A binder for this phage tail protein faces a mixed chemical problem. The site combines an exposed strand, whose backbone offers hydrogen bonds, with a short helix bearing both greasy and polar side chains. The binder has to cover the nonpolar surface without leaving polar groups stranded away from water.

Target sequence: MATTCRTADGDMLDSLCYHVYGHLLGCVEATLDANPGLADEQQPFRAGLLISFPDMPVVNVEQVRLWD

Starting nanobody (VHH) sequence: QVQLVESGGGPVEAGGSLRLSCAASGRTDSINLMAWFRQAPGKEREFLSVLSLRLDMTSIADSVKGRFTMSRDPAKITVYLQMNGLKPEDTAVYYCAASRRRNLIHSGRLSAYDDWGQGTQVTVSS

No experiments were used here: all structures and effects on binding are computational predictions. Residues are numbered sequentially along each chain, not by an antibody scheme.

In the starting model, the binder's CDR2 and adjoining framework ran along the target's strand, forming backbone hydrogen bonds with Ala2, Thr4 and Arg6. CDR3 met the target around His19, Tyr21 and Gly22. Each variant below was made by changing the running best, initially this design.

## Variant 1: positions 55, 102 and 103

This variant changed leucine 55 to isoleucine, arginine 102 to glycine and asparagine 103 to tyrosine. Binder Leu55 and Asn103 had rested against target His19, which binder Arg102 only grazed.

Relative to the running best, the changes weakened the predicted association. The model could not place the binder reliably, so no single change could be blamed, and all were dropped.

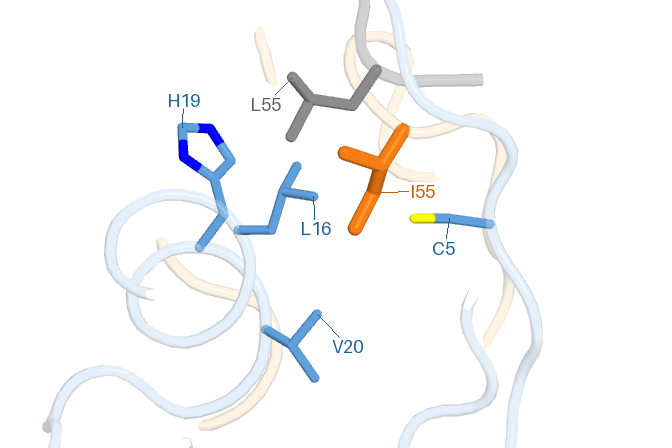
Leucine 55 to isoleucine is shown near target Cys5, Leu16, His19 and Val20, with the old side chain gray, the new one orange and the target's residues blue. Throughout, dashed lines are the polar contacts of just the one model drawn; the text follows the consensus of the predictions, so the two can differ.

## Variant 2: position 57

In CDR2, methionine 57 was changed to tyrosine. The methionine had reached into a largely nonpolar patch formed by target Thr3, Cys5, Leu16, Val20 and Phe53.

The computed consequence was weakened binding, and methionine stayed. No dependable arrangement emerged; a broad, rigid ring may have been unable to fit where a flexible chain could.

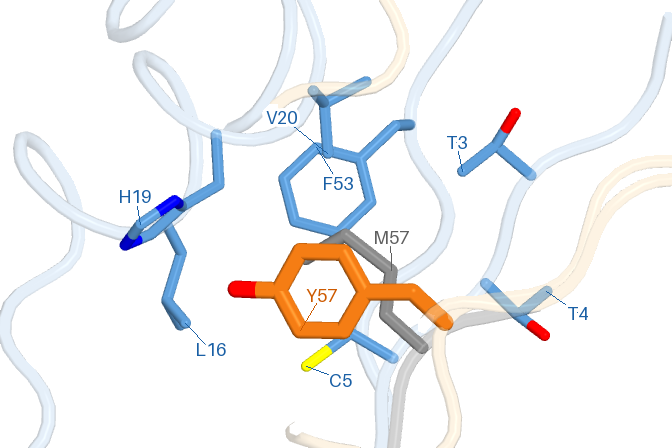
Methionine 57 to tyrosine is shown with target residues including Cys5, Leu16, Val20 and Phe53.

## Variant 3: position 57

Next, methionine 57, lying in that same target patch, was changed to glutamine.

This left the binder's predicted hold looser than that of the running best, and it was discarded. The binding geometry was again uncertain. Glutamine is close to methionine in size, but its amide needs hydrogen-bond partners that a greasy patch probably could not supply.

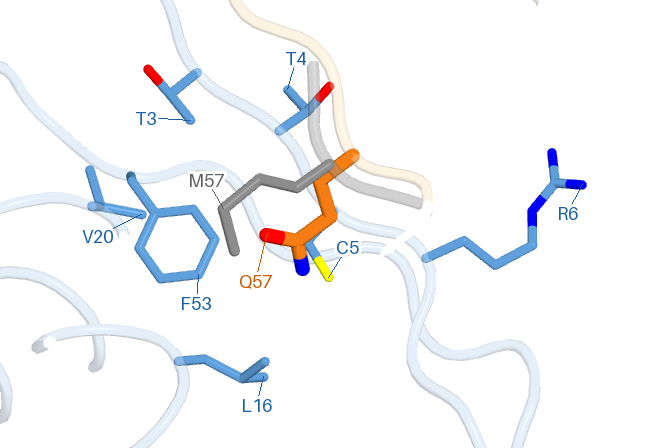
Methionine 57 to glutamine is overlaid on the earlier design's pose, near target Cys5, Leu16, Val20 and Phe53.

## Variant 4: positions 56, 102 and 105

The changes were aspartate 56 to asparagine, arginine 102 to tyrosine and isoleucine 105 to leucine. Binder Asp56 had paired backbones with target Arg6, binder Arg102 had brushed target His19, and binder Ile105 had lain against target Tyr21 and Gly22.

Compared with the running best, these produced roughly equivalent predicted binding and were not kept. Binder Asn56 retained the pairing and added packing and a hydrogen bond with target Arg6. Binder Tyr102 skimmed target His19, and binder Leu105 only skimmed target Val20 and Tyr21. Gains and losses may have cancelled.

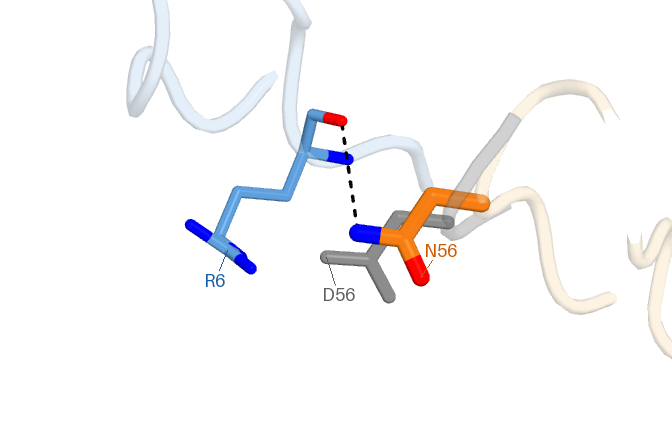
Aspartate 56 to asparagine is shown beside target Arg6.

## Variant 5: positions 59, 102 and 107

This variant combined serine 59 to phenylalanine, arginine 102 to glycine and serine 107 to aspartate. Binder Ser59 had sat against target Met1 and Thr3, hydrogen-bonding to the latter. Binder Arg102 and Ser107 had made glancing contact with target His19 and Met1, respectively.

According to the model, the combination decreased binding, so it was set aside. The complex could not be modelled with confidence. Replacing a small hydroxyl-bearing side chain with a bulky ring was a plausible cause, though not an isolated one.

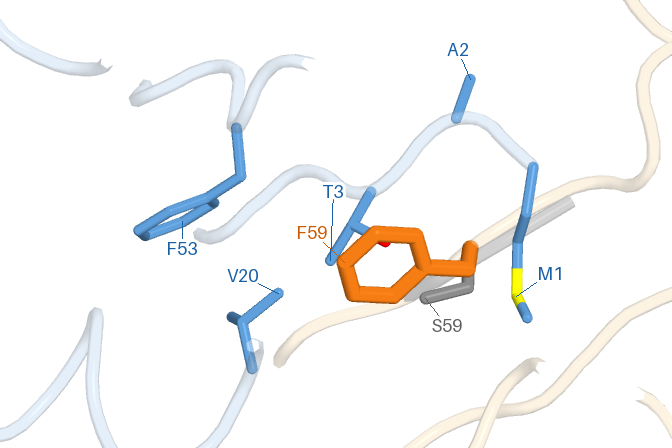
Serine 59 to phenylalanine is overlaid on the earlier design's pose, near target residues including Met1, Ala2 and Thr3.

## Variant 6: position 103

In CDR3, asparagine 103, which had leaned on target His19, was changed to serine.

This variant's predicted binding was on par with that of the running best, which stayed in place. The serine hydrogen-bonded to the backbone of target His19, perhaps making up for the lost packing.

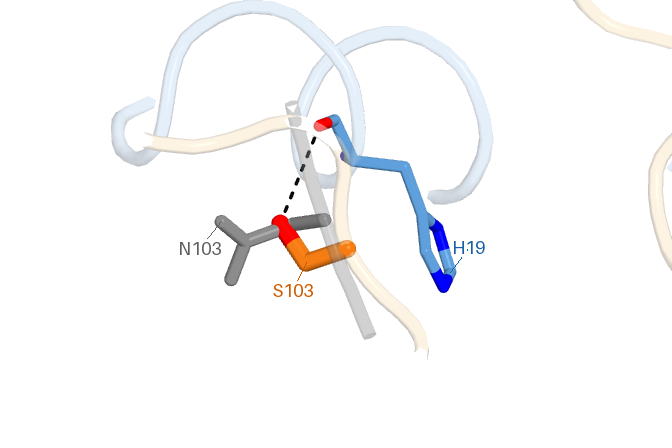
Asparagine 103 to serine is shown beside target His19.

## Variant 7: positions 58, 102 and 103

Here the changes were threonine 58 to glutamate, arginine 102 to glycine and asparagine 103 to histidine. Binder Thr58 had paired backbones with target Thr4, while the other two flanked target His19.

Relative to the running best, they did not appreciably alter the predicted association and were not adopted. Binder Glu58 kept the pairing, which uses only main-chain atoms, and binder Gly102 made no lasting contact. Binder His103 hydrogen-bonded to the backbone of target Tyr18 and His19 and lay against target Tyr18 and Gly22. Neighboring contacts came and went, so the added bonds brought no evident net benefit.

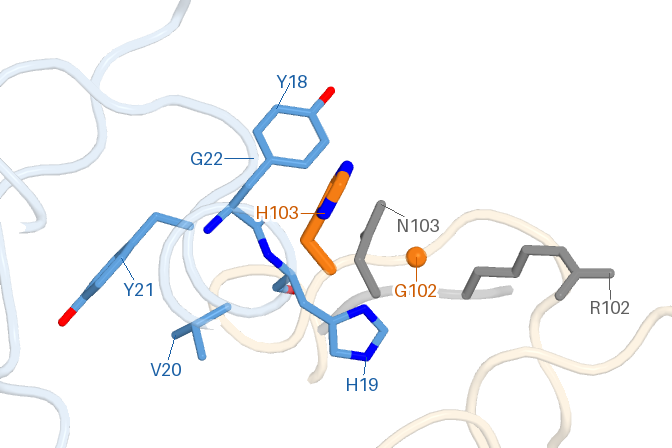
Asparagine 103 to histidine and arginine 102 to glycine are shown with target Tyr18 through Gly22.

## Variant 8: positions 56, 59 and 102

This variant changed aspartate 56 to asparagine, serine 59 to valine and arginine 102 to serine. The old residues had, respectively, paired with target Arg6, contacted target Met1 and Thr3, and grazed target His19.

The predicted consequence was weakened binding, with no trustworthy placement, and the set was dropped. Binder Asn56 and other replacements at 102 had been tolerated earlier. Suspicion therefore fell on binder Val59, whose side chain cannot hydrogen-bond to target Thr3.

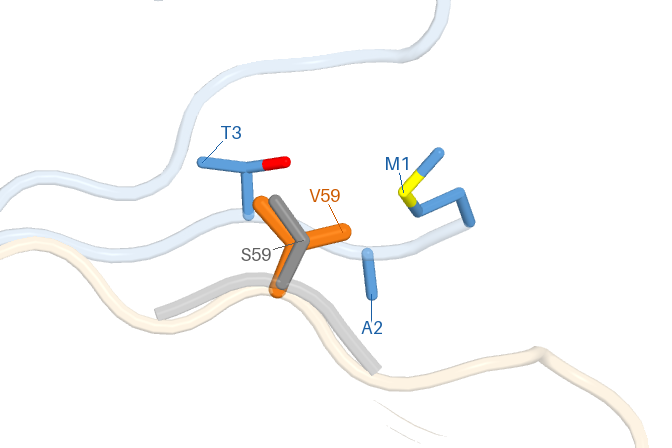
Serine 59 to valine is overlaid on the earlier design's pose, near target Met1, Ala2 and Thr3.

## Variant 9: position 56

On its own, aspartate 56 was changed to glycine. Its backbone had hydrogen-bonded to that of target Arg6.

The change left the modelled hold looser than the running best's and was rejected. No clear binding mode was found. Glycine can make the same backbone bond, but its flexibility may have unsettled the loop that presents it.

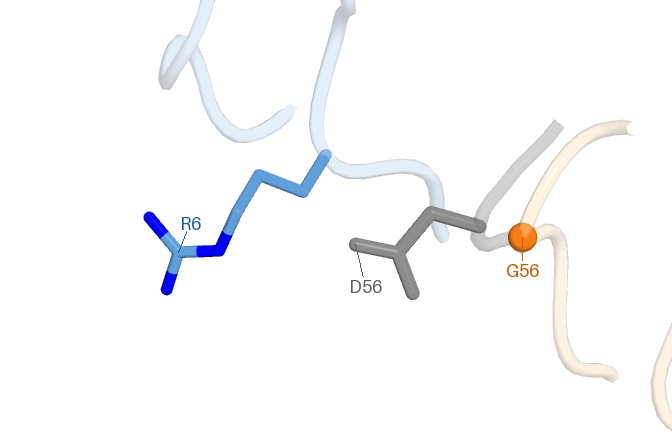
Aspartate 56 to glycine is shown beside target Arg6.

## Variant 10: position 57

This time methionine 57 was changed to isoleucine, in the patch formed by target Thr3, Cys5, Leu16, Val20 and Phe53.

The change produced tighter predicted binding, and the variant became the running best. The isoleucine touched target Cys5, His19 and Val20. Binder Ser52 gained packing and a hydrogen bond with target His19, and binder Leu55 reached target Leu16. The backbone bond to target Arg6 disappeared, as did a close approach between the like charges of binder Asp62 and target Asp55. A compact, branched hydrocarbon probably let the loop settle better against the helix.

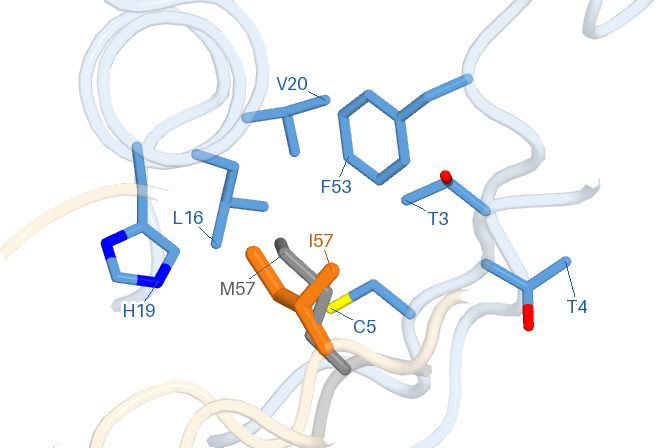
Methionine 57 to isoleucine is shown with target residues including Cys5, Leu16, His19 and Val20.

## Variant 11: position 104

In CDR3, leucine 104 was changed to isoleucine. The leucine had paired backbones with target His19 and contacted both that residue and target Val20.

According to the model, binding was essentially unaffected, and leucine stayed. The isoleucine preserved the backbone bond and the contact with target Val20, which probably mattered more than the exact side-chain shape.

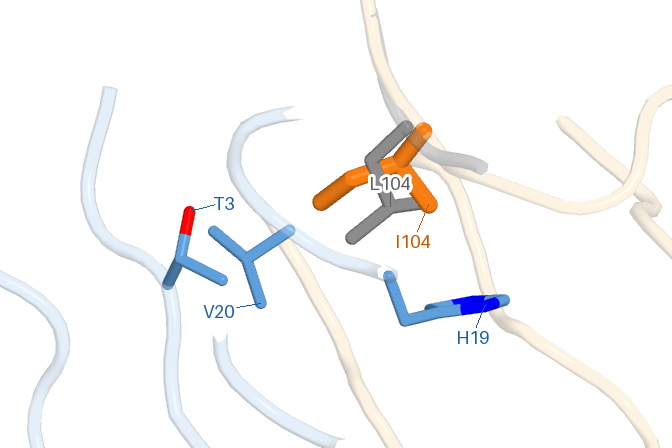
Leucine 104 to isoleucine is shown near target Thr3, His19 and Val20.

## Variant 12: positions 55, 59 and 104

The changes were leucine 55 to glutamine, serine 59 to glutamine and leucine 104 to serine. The two leucines had together covered target Leu16, His19 and Val20, while the serine had touched target Met1 and bonded to target Thr3.

This variant's predicted binding was far weaker than that of the running best, and it was abandoned. The model found no convincing complex. Making two greasy contacts polar while enlarging position 59 could have done harm in several ways, which could not be separated.

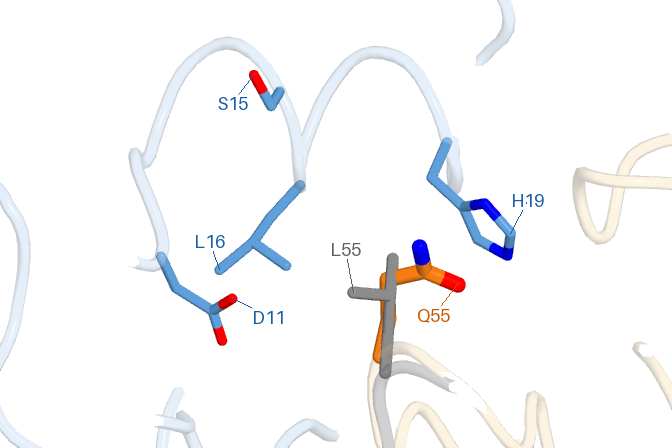
Leucine 55 to glutamine is shown near target Asp11, Ser15, Leu16 and His19.

## Variant 13: position 55

In CDR2, leucine 55, which had rested on target Leu16 and His19, was changed to proline.

Relative to the running best, this greatly strengthened the predicted association, and it was carried forward alongside binder Ile57. The proline touched the same two residues. The backbone bond from binder Asp56 to target Arg6 returned, though so did the like-charge approach, and binder Leu104 lost its packing against target His19. Proline's ring restricts the backbone, so it may have held the loop in shape while still offering a nonpolar surface.

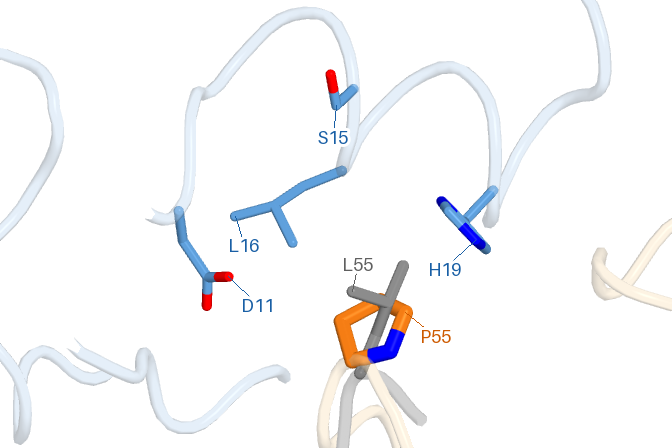
Leucine 55 to proline is shown near target Asp11, Ser15, Leu16 and His19.

## Variant 14: position 111

In CDR3, serine 111, which had no persistent contact with the target, was changed to glutamate.

The computed consequence was preserved binding, and the change was not retained. The glutamate also stayed clear of the target, presumably leaving its charge in water.

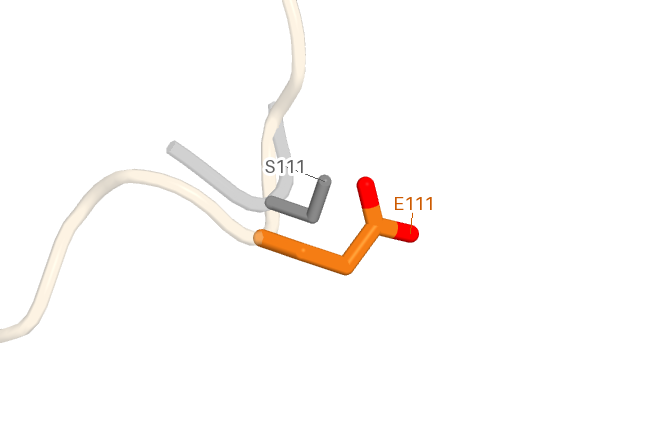
Serine 111 to glutamate is shown, with no target residue close enough to be drawn.

## Variant 15: positions 102, 103 and 109

This variant changed arginine 102 to threonine, asparagine 103 to glutamine and arginine 109 to glutamate. By then the backbone of binder Arg102 hydrogen-bonded to target His19. Binder Asn103 rested on that histidine, and binder Arg109 had no regular partner on the target.

Together they left the predicted hold tighter, and all three joined the running best. Binder Thr102 kept the backbone bond, and binder Glu109 remained out of contact. Binder Gln103 lay against target Tyr18 and His19 and hydrogen-bonded to the tyrosine, while binder Ile105 traded target Gly22 for Val58. Glutamine's longer reach may have helped, but so might the shift in charge; neither was tested alone.

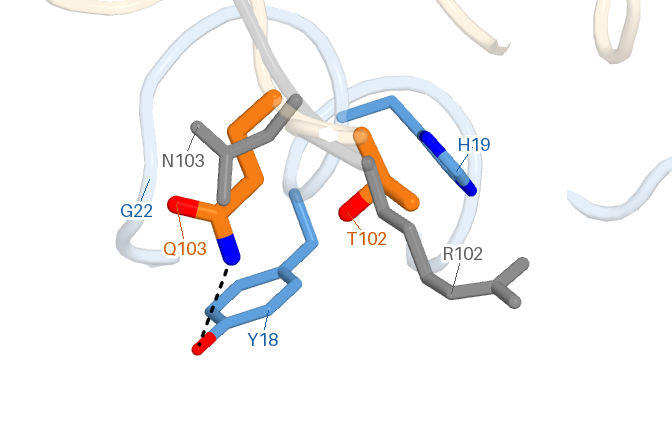
Asparagine 103 to glutamine and arginine 102 to threonine are shown with target Tyr18, His19 and Gly22.

## Variant 16: position 57

Here isoleucine 57, then touching target Cys5 and Val20, was changed back to methionine.

Compared with the running best, this produced looser predicted binding, so isoleucine stayed. The methionine kept both contacts and also reached target Leu16, His19 and Phe53. Wider contact thus did not explain the result; fixing a flexible side chain in place may have cost more than it returned.

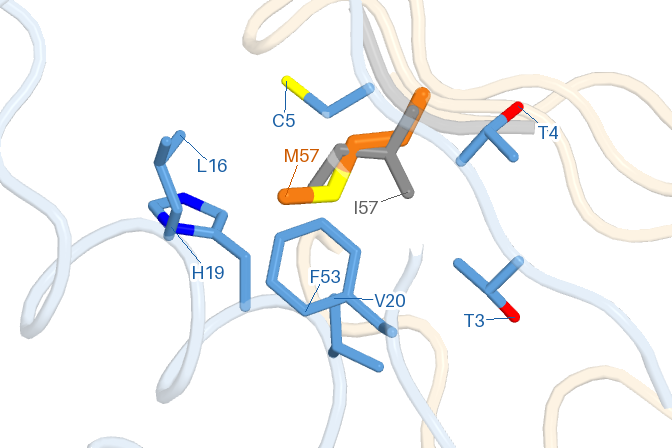
Isoleucine 57 to methionine is shown with target residues including Cys5, Leu16, His19, Val20 and Phe53.

## Variant 17: positions 54, 56 and 106

The changes were arginine 54 to tyrosine, aspartate 56 to glycine and histidine 106 to valine. Binder Arg54 had formed a salt bridge with target Asp11, binder Asp56 had paired with target Arg6, and binder His106 had lightly touched target Val58.

According to the model, these sharply decreased binding, and none was kept. The binder's position could not be established. Glycine 56 had already been unfavorable alone, and losing the salt bridge may have compounded the damage.

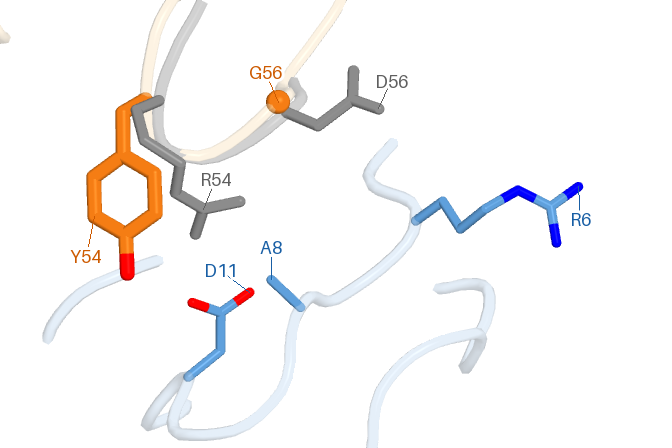
Aspartate 56 to glycine and arginine 54 to tyrosine are shown near target Arg6, Ala8 and Asp11.

## What the site asks of a binder

The best design overall was variant 15, carrying Pro55, Ile57, Thr102, Gln103 and Glu109. Its interface was modelled with confidence, and its predicted binding was far stronger than the starting design's.

Final sequence: QVQLVESGGGPVEAGGSLRLSCAASGRTDSINLMAWFRQAPGKEREFLSVLSLRPDITSIADSVKGRFTMSRDPAKITVYLQMNGLKPEDTAVYYCAASRRTQLIHSGELSAYDDWGQGTQVTVSS

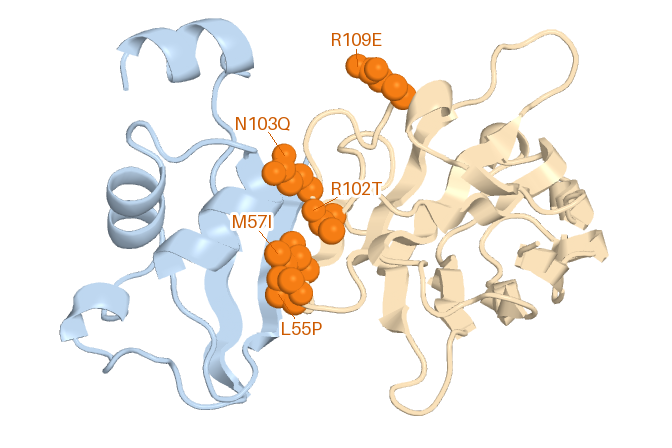
The whole final complex is shown with the target pale blue, the binder pale orange and the side chains that differ from the start as orange spheres.

The predictions favored a firm CDR2, with binder positions 56, 58 and 60 pairing backbones with target Arg6, Thr4 and Ala2. The clearest single gains came from compact, nonpolar side chains: proline at 55 against target Leu16 and His19, and isoleucine at 57 against target Cys5 and Val20. Binder Ser59, bonded to target Thr3, and binder Arg54, bridged to target Asp11, appeared worth keeping, although neither was changed alone.

CDR3 was more forgiving. The models favored backbone bonds from binder 102 and 104 to target His19, leucine or isoleucine at 104 against target Val20, and a polar residue such as glutamine at 103 beside target Tyr18. They argued against glycine at binder 56, an aromatic or polar side chain at 57 and, less certainly, a larger residue in place of the serine at 59.